Student: The target is the UPF0201 protein Saci_1285 from Sulfolobus acidocaldarius.

Its sequence: MTRVIVEAVVKPSEDKDKVINAIRNFFDFDKIREEEHGMEKLLIAESNSLTSLLKLHRLLREQRILDAARKYLMKSIVGSRITFMLNKQVAAIGKLSFIDKEHESPLGPIKVTIDYKDPVIVVDWLTPKTAKGVPLWENAIPPEE

The starting 63-residue minibinder: MTIEELRKEPREVQLRFFSKQLEKNRKKGYIAFKSREEEEKIFRLSYDKLFPTDEELRRRLRQ

Folding the sequences together gives this model.
């Protein structure tokens, strides 16, 4: 079953609504909840549809980071699951930066999990192969499961 | 240095730390920006986009 989950911590001095907006800059979630984790809050946003990632799809092309993103996302596949992390400060201003380690996002990472039966199709949709940074083709959004 | 410790430092120290992390990731192709001016702009704008502004804080404390 198709599911997208995005998680981000809210540091004690951060504004929760502004952190929610940082998530919404690339992810159109249907539901969001929070958990208390000590002095921090964890935001958990989710959607059952890949249409929630249309902003991400657009930003990947506008910023011309498709080649690196594709390599990253292909390596991230485990079973039916894709995982990646983004720099929260960069996301807050409406841009993307992938990160390898949590500490590369000083205010905590934004963690994204995508569940799809055939995750390679999702990676091919988000990050097709390119020539000089331009997609060689564009795939339709993968069918809902 | 923890995130909480960094947040207590002057903004120029925070900017240097942010710039270091961002440059590492630019070299990997994980982010693209055109200039150092854009990088500083990203840092400065991200504060307003994640924290209450100084004006918001002063208003909240004085009401």
């Amino acid at each position: 079953m198709t599911r997208v989950i995005v998680e981000a911590v809210v540091k004690p001095s951060e504004d929760k609504d502004k952190v929610i907006n940082a998530i919404r800059n690339f992810f159109d979630f249907d539901k969001i909840r929070e958990e208390e984790h000590g002095m921090e809050k964890l935001l958990i946003a989710e959607s059952n549809s890949l249409t929630s990632l249309l902003k991400l799809h657009r930003l990947l092309r506008e910023q011309r980071i498709l080649d690196a993103a594709r390599k990253y996302l292909m390596k991230s596949i485990v079973g039916s699951r894709i995982t990646f992390m983004l720099n929260k400060q960069v996301a807050a201003i409406g841009k993307l930066s992938f990160i390898d380690k949590e500490h590369e996002s000083p205010l905590g990472p934004i963690k994204v999990t995508i569940d799809y039966k055939d995750p390679v199709i999702v990676v091919d949709w988000l990050t097709p192969k390119t020539a000089k940074g331009v997609p060689l083709w564009e795939n339709a959004i993968p069918p809902e499961e | 240095m923890t995130i909480e410790e960094l947040r207590k430092e002057p903004r120029e120290v925070q900017l240097r730390f942010f710039s270091k992390q961002l440059e590492k990731n630019r070299k990997k192709g994980y982010i693209a920006f055109k200039s150092r001016e854009e990088e500083e702009k990203i840092f400065r704008l991200s504060y307003d986009k994640l924290f209450p502004t100084d004006e918001e804080l002063r208003r909240r404390l004085r009401q």

Where do they meet?

Tutor: On target helices and loops, including hydrophobic Val90, Ile93, Phe98 and Pro106 and polar Gln89, Lys95, Asp100 and Glu104. All structures and binding effects here are computed from modelled complexes, not measured. Each step makes swaps in the template, the best binder so far.

Student: What comes of isoleucine 3 to leucine with leucine 50 to threonine?

Tutor: Computed binding goes down, so the template stays. In helix 3, Thr50 hydrogen-bonds to target Gln89 but gives up leucine's packing against Val19, Lys88 and Ala92 and its backbone bond to Asp15. In helix 1, Leu3 retains only target Pro106.

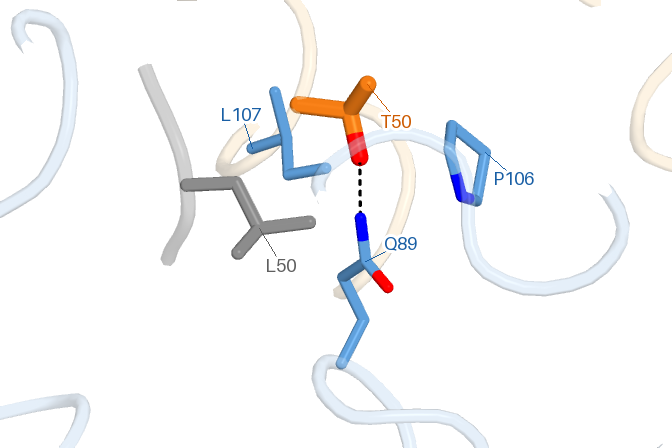
Leucine 50 to threonine, old side chain gray and new orange, with target Gln89, Pro106 and Leu107 blue. Each close-up shows one of several predicted models, with close polar atoms joined by dashes; some don't hold up in repeat predictions, and the text doesn't count them.

Student: And alanine 32 to aspartate with lysine 49 to glutamate?

Tutor: The pair is predicted to be neutral and is not kept. Glu49 trades target Ala92 for a salt bridge with Lys18, but approaches the negative Glu14 as the binder shifts. These effects may cancel.

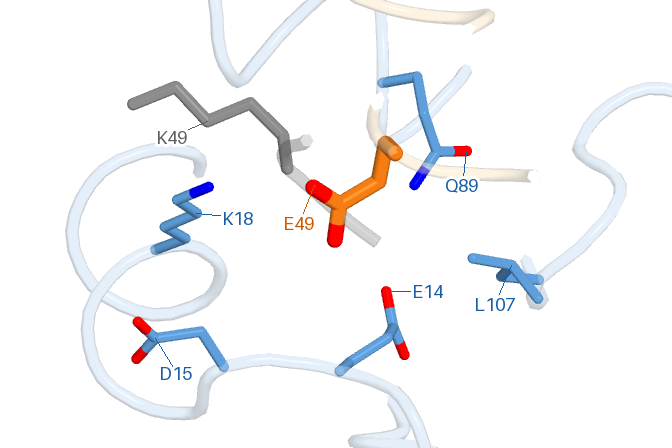
Lysine 49 to glutamate, with target Glu14, Lys18 and Gln89.

Student: Tyrosine 30 to serine with aspartate 48 to glutamate?

Tutor: The modelled interface deteriorates sharply, leaving no reliable placement. The binder's loop residue Tyr30 normally nestles among target Ala68, Tyr72, Phe98 and Ile99 and hydrogen-bonds to Asp100. Serine probably cannot fill that space, though neither swap is isolated.

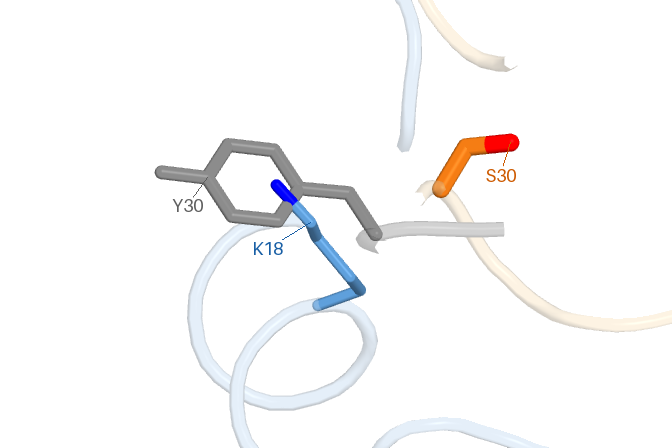
Tyrosine 30 to serine, with target Lys18.

Student: What about isoleucine 3 to valine, phenylalanine 18 to leucine and glutamate 38 to aspartate?

Tutor: Computed binding falls steeply, and the docking becomes uncertain. All three side chains shrink, perhaps weakening Ile3's hold on target Pro106 and Leu107 and Phe18's on Gln89.

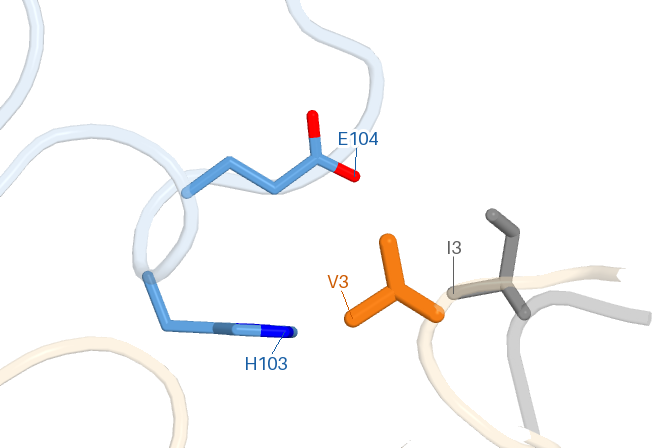
Isoleucine 3 to valine, with target His103 and Glu104.

Student: Arginine 7 to tryptophan, asparagine 25 to isoleucine, glycine 29 to leucine and phenylalanine 51 to asparagine?

Tutor: These are predicted to be strongly deleterious. The new contacts are unclear, but isoleucine cannot reproduce Asn25's hydrogen bond to target Glu104, and the ring lying against target Leu107 disappears from position 51.

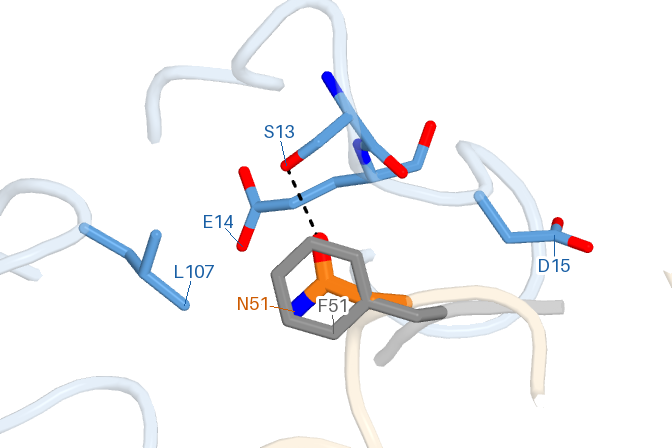
Phenylalanine 51 to asparagine, with target Ser13, Glu14 and Leu107.

Student: Lysine 28 to tyrosine, leucine 50 to histidine, proline 52 to tyrosine and glutamate 56 to glutamine?

Tutor: Computed binding goes far down, with no dependable arrangement. Removing the charges that pair Lys28 with target Asp100 and Glu104, and Glu56 with target Lys18, may contribute.

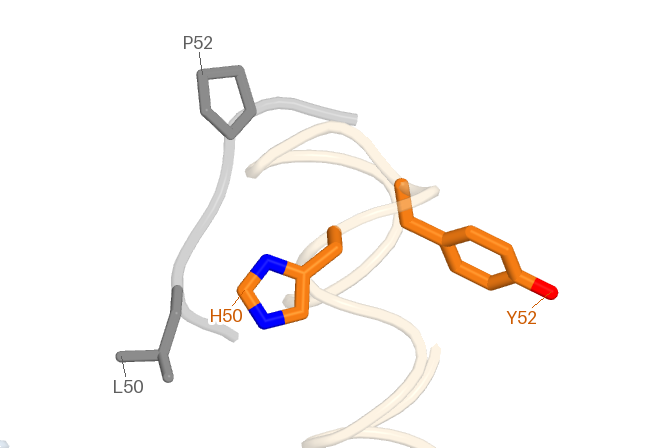
Leucine 50 to histidine and proline 52 to tyrosine.

Student: How do isoleucine 3 to valine, glutamine 21 to lysine and asparagine 25 to alanine fare?

Tutor: The modelled interface deteriorates. In helix 2, Lys21 gains a hydrogen bond to target His103, but Ala25 loses the one to Glu104. The shorter Val3 keeps target Leu107 while letting go of Lys11 and Pro106.

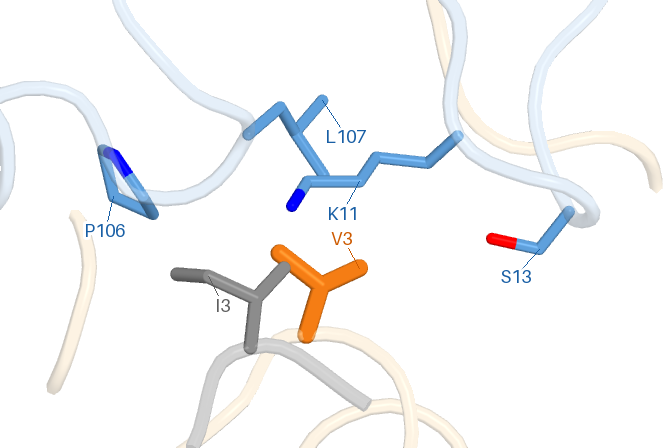
Isoleucine 3 to valine, with target Lys11, Pro106 and Leu107.

Student: Glutamine 21 to phenylalanine with leucine 45 to glutamate?

Tutor: This step is predicted to be highly deleterious, and the binder's position is unresolved. A nonpolar ring beside target Glu104 and a charge near target Ile93 could both be mismatches.

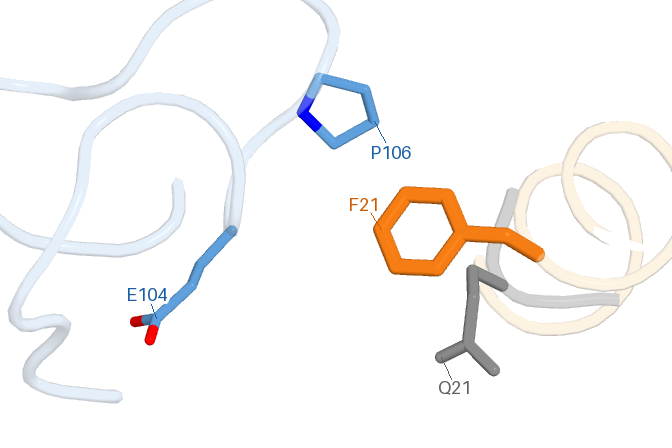
Glutamine 21 to phenylalanine, with target Glu104 and Pro106.

Student: Isoleucine 3 to valine, leucine 6 to tryptophan and phenylalanine 18 to threonine?

Tutor: Computed binding drops heavily, without a trustworthy pose. Threonine removes the ring resting on target Gln89. Leu6 has no regular target partner, so bulky tryptophan might instead disturb the binder's fold.

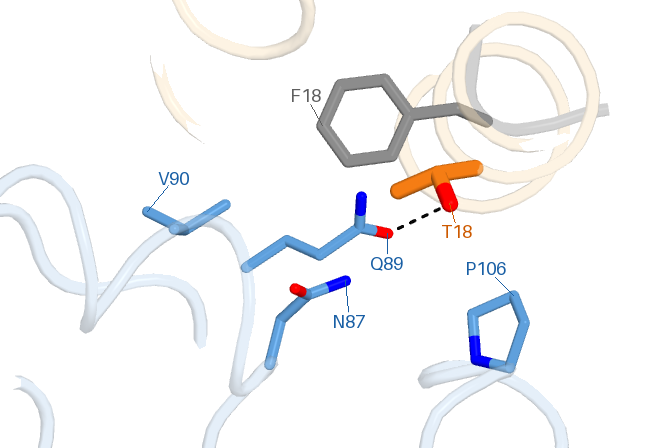
Phenylalanine 18 to threonine, with target Gln89, Val90 and Pro106.

Student: Serine 46 to leucine, lysine 49 to glutamate and leucine 50 to threonine?

Tutor: The modelled interface improves, and this becomes the template. Leu46 lies against target Gln89 and Val90, while Glu49 touches Gln89 and Thr50 hydrogen-bonds to it. The binder shifts, bringing its loop onto target Lys95. Glu49 and Thr50 each appear in earlier steps without a gain, so leucine's added nonpolar surface may matter, or the combination may.

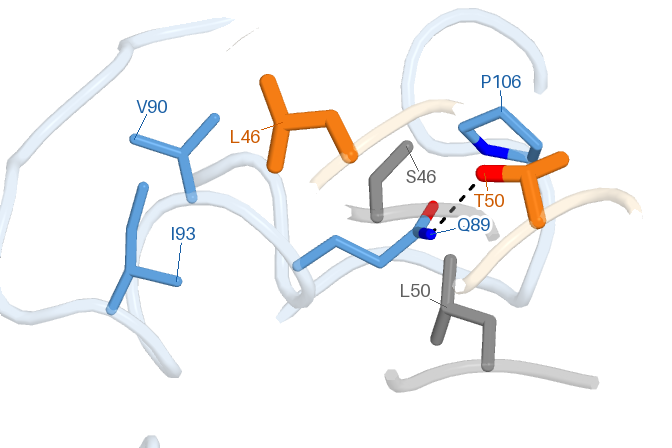
Leucine 50 to threonine and serine 46 to leucine, with target Gln89, Val90 and Pro106.

Student: Isoleucine 3 to leucine with phenylalanine 17 to tryptophan?

Tutor: Computed binding goes up slightly, and both swaps are kept. Position 3 touches target Pro106 either way. Phe17 has no stable contact in the shifted template, whereas Trp17 reaches Pro106, plausibly because a broader ring stacks well on proline.

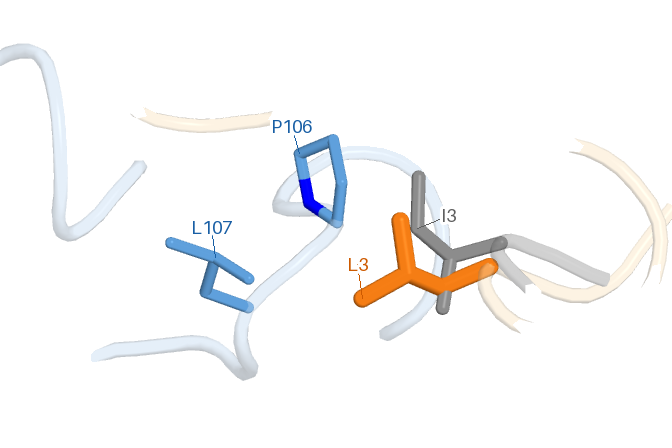
Isoleucine 3 to leucine, with target Pro106 and Leu107.

Student: Tryptophan 17 to leucine, glutamine 21 to asparagine, tyrosine 30 to phenylalanine and isoleucine 42 to aspartate?

Tutor: The modelled interface deteriorates severely, and its geometry is doubtful. Possible causes include losing Trp17's ring, removing Tyr30's hydroxyl near target Asp100, and placing a charge where Ile42 covers target Ile93.

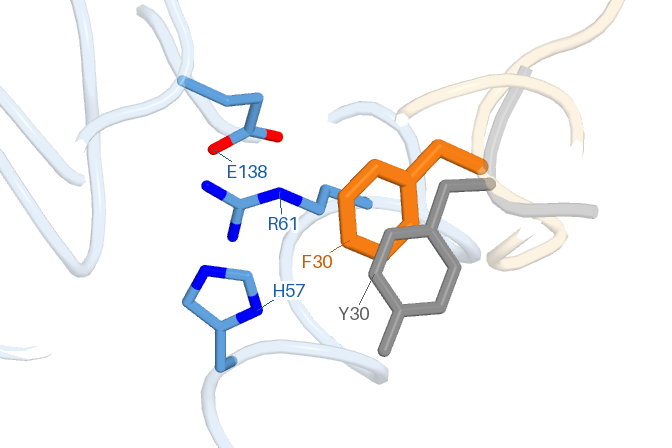
Tyrosine 30 to phenylalanine, with target His57, Arg61 and Glu138.

Student: Glutamine 14 to arginine with alanine 32 to aspartate?

Tutor: Computed binding is essentially unchanged, so the template stays. Asp32 adds contact with target Gln63 and a salt bridge to Arg64, while position 14 remains unengaged. Exposed salt bridges often yield little because water competes, which may apply here.

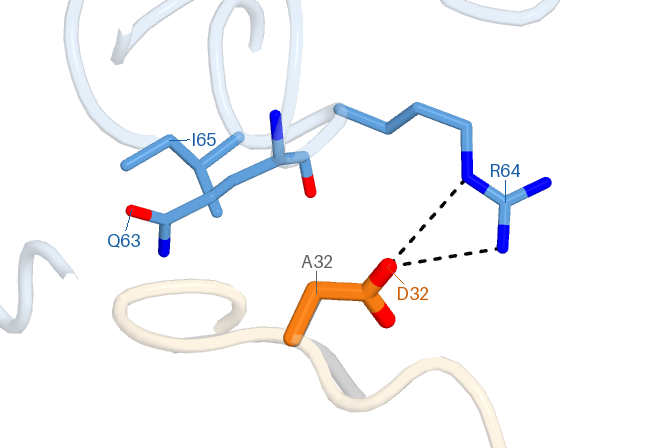
Alanine 32 to aspartate, with target Gln63, Arg64 and Ile65.

Student: Tryptophan 17 to phenylalanine with leucine 46 to valine?

Tutor: Together they are predicted to be deleterious. Val46 still meets target Gln89 and Val90, but Phe17 falls short of Pro106, again suggesting that tryptophan's reach helps. The loop's backbone bond to target Lys95 also disappears.

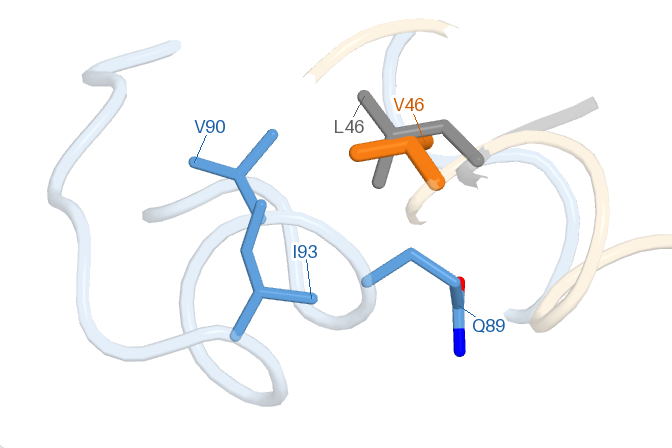
Leucine 46 to valine, with target Gln89, Val90 and Ile93.

Student: Alanine 32 to aspartate, arginine 36 to lysine, lysine 41 to arginine and arginine 60 to phenylalanine?

Tutor: The modelled interface improves slightly, and all four enter the template. Asp32 keeps the backbone bond to target Lys95 and adds Gln63, while binder Glu49 gains a hydrogen bond to target Gln89. The other swapped residues make little or no contact. Given Asp32's earlier neutral step, the cause is uncertain.

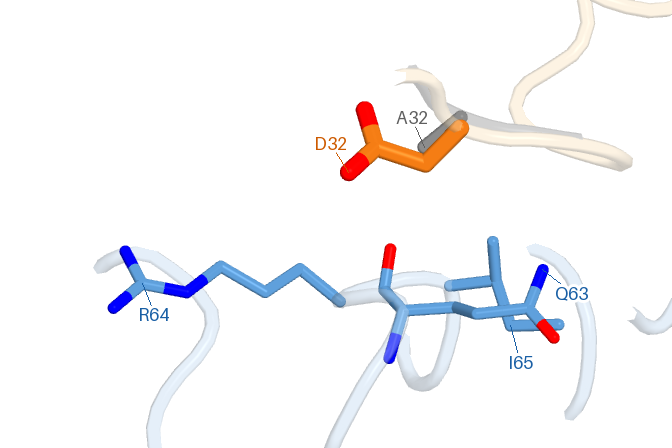
Alanine 32 to aspartate, with target Gln63, Arg64 and Ile65.

Student: Glycine 29 to valine, aspartate 32 to serine and glutamate 38 to glutamine?

Tutor: Computed binding plunges, and no credible complex emerges. Glutamine cannot keep Glu38's salt bridge with target Lys95, and valine may strain a loop shape that glycine allows.

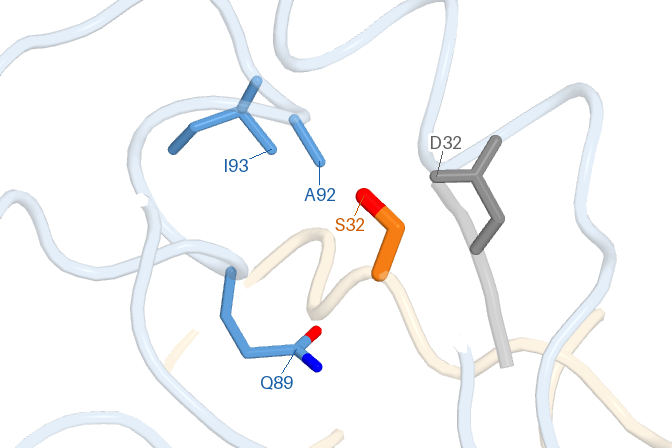
Aspartate 32 to serine, with target Gln89, Ala92 and Ile93.

Student: Phenylalanine 43 to alanine with tyrosine 47 to phenylalanine?

Tutor: This pair is predicted to be beneficial and is carried forward. Neither helix 3 position consistently touches the target, before or after, so direct contacts do not explain it. The binder may settle differently, since Trp17 gains target Glu104 and Ile31 gains target Lys95.

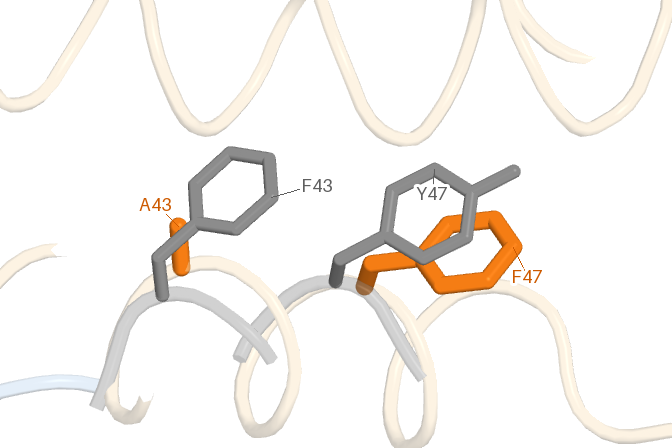
Phenylalanine 43 to alanine and tyrosine 47 to phenylalanine.

Student: Tryptophan 17 to tyrosine, alanine 43 to leucine, leucine 46 to glycine and threonine 50 to tyrosine?

Tutor: The modelled interface deteriorates greatly. Tyr50 finds backbone bonds to target Lys18 and Val19, but loses threonine's bond to Gln89. Tyr17 leaves target Glu104 and Pro106, and Gly46 has no side chain to lay against Gln89 and may loosen its helix.

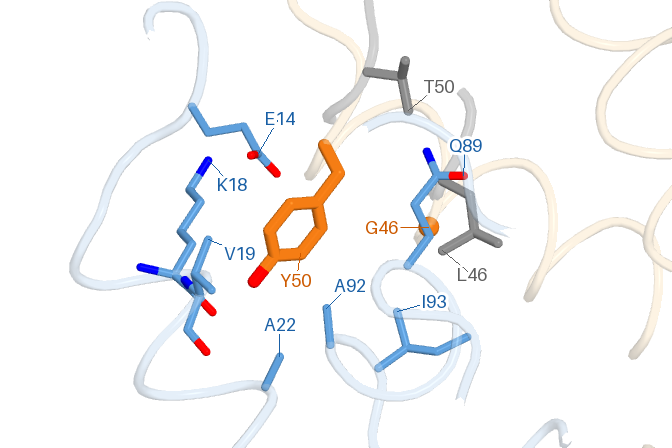
Threonine 50 to tyrosine and leucine 46 to glycine, with target Lys18, Val19 and Gln89.

Student: Glycine 29 to phenylalanine with aspartate 32 to glutamate?

Tutor: Computed binding goes down sharply, leaving the placement uncertain. Gly29 only grazes target Ile65 and Ala68, yet a ring may crowd that spot or distort the loop. The longer Glu32 could also upset contacts with target Gln63 and Lys95.

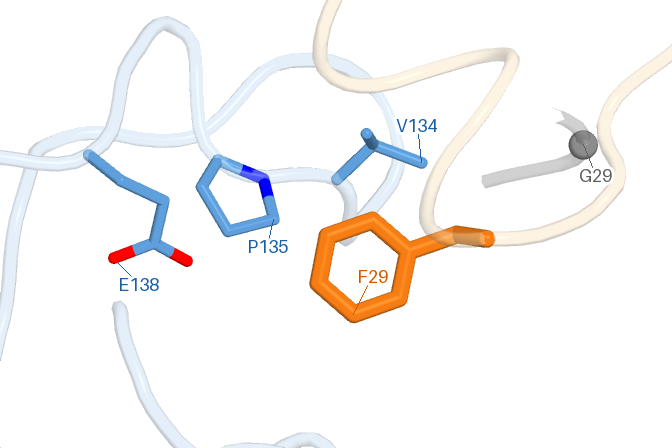
Glycine 29 to phenylalanine, with target Val134, Pro135 and Glu138.

Student: Which design is best overall?

Tutor: The template that gains Ala43 and Phe47, also carrying Leu3, Trp17, Asp32, Lys36, Arg41, Leu46, Glu49, Thr50 and Phe60. Its computed binding is far above the start's, and its interface is confidently modelled.

Its sequence: MTLEELRKEPREVQLRWFSKQLEKNRKKGYIDFKSKEEEERIARLLFDETFPTDEELRRFLRQ

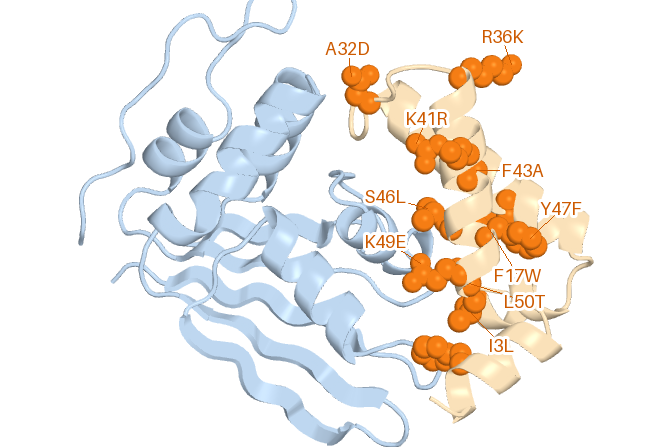
The final complex, target pale blue and binder pale orange, with changed side chains as orange spheres.

Student: What does this target want from a binder?

Tutor: The predictions favor a loop tyrosine at 30 against target Phe98 and Asp100, and large aromatics at 17 and 18 over target Pro106. They favor aliphatic side chains at 31, 42 and 46, facing target Val90, Ile93 and Gln89 respectively. Polar partners surround these: Asn25 for target Glu104, Lys28 for Asp100, Glu38 and the backbone of Asp32 for Lys95, and Glu49 and Thr50 for Gln89.

Because the swaps come in groups, individual lessons are inferences. Still, the predictions argue against enlarging Gly29, shrinking the aromatics at 17, 18 and 30, removing salt-bridging charges, or putting acids beside target Ile93.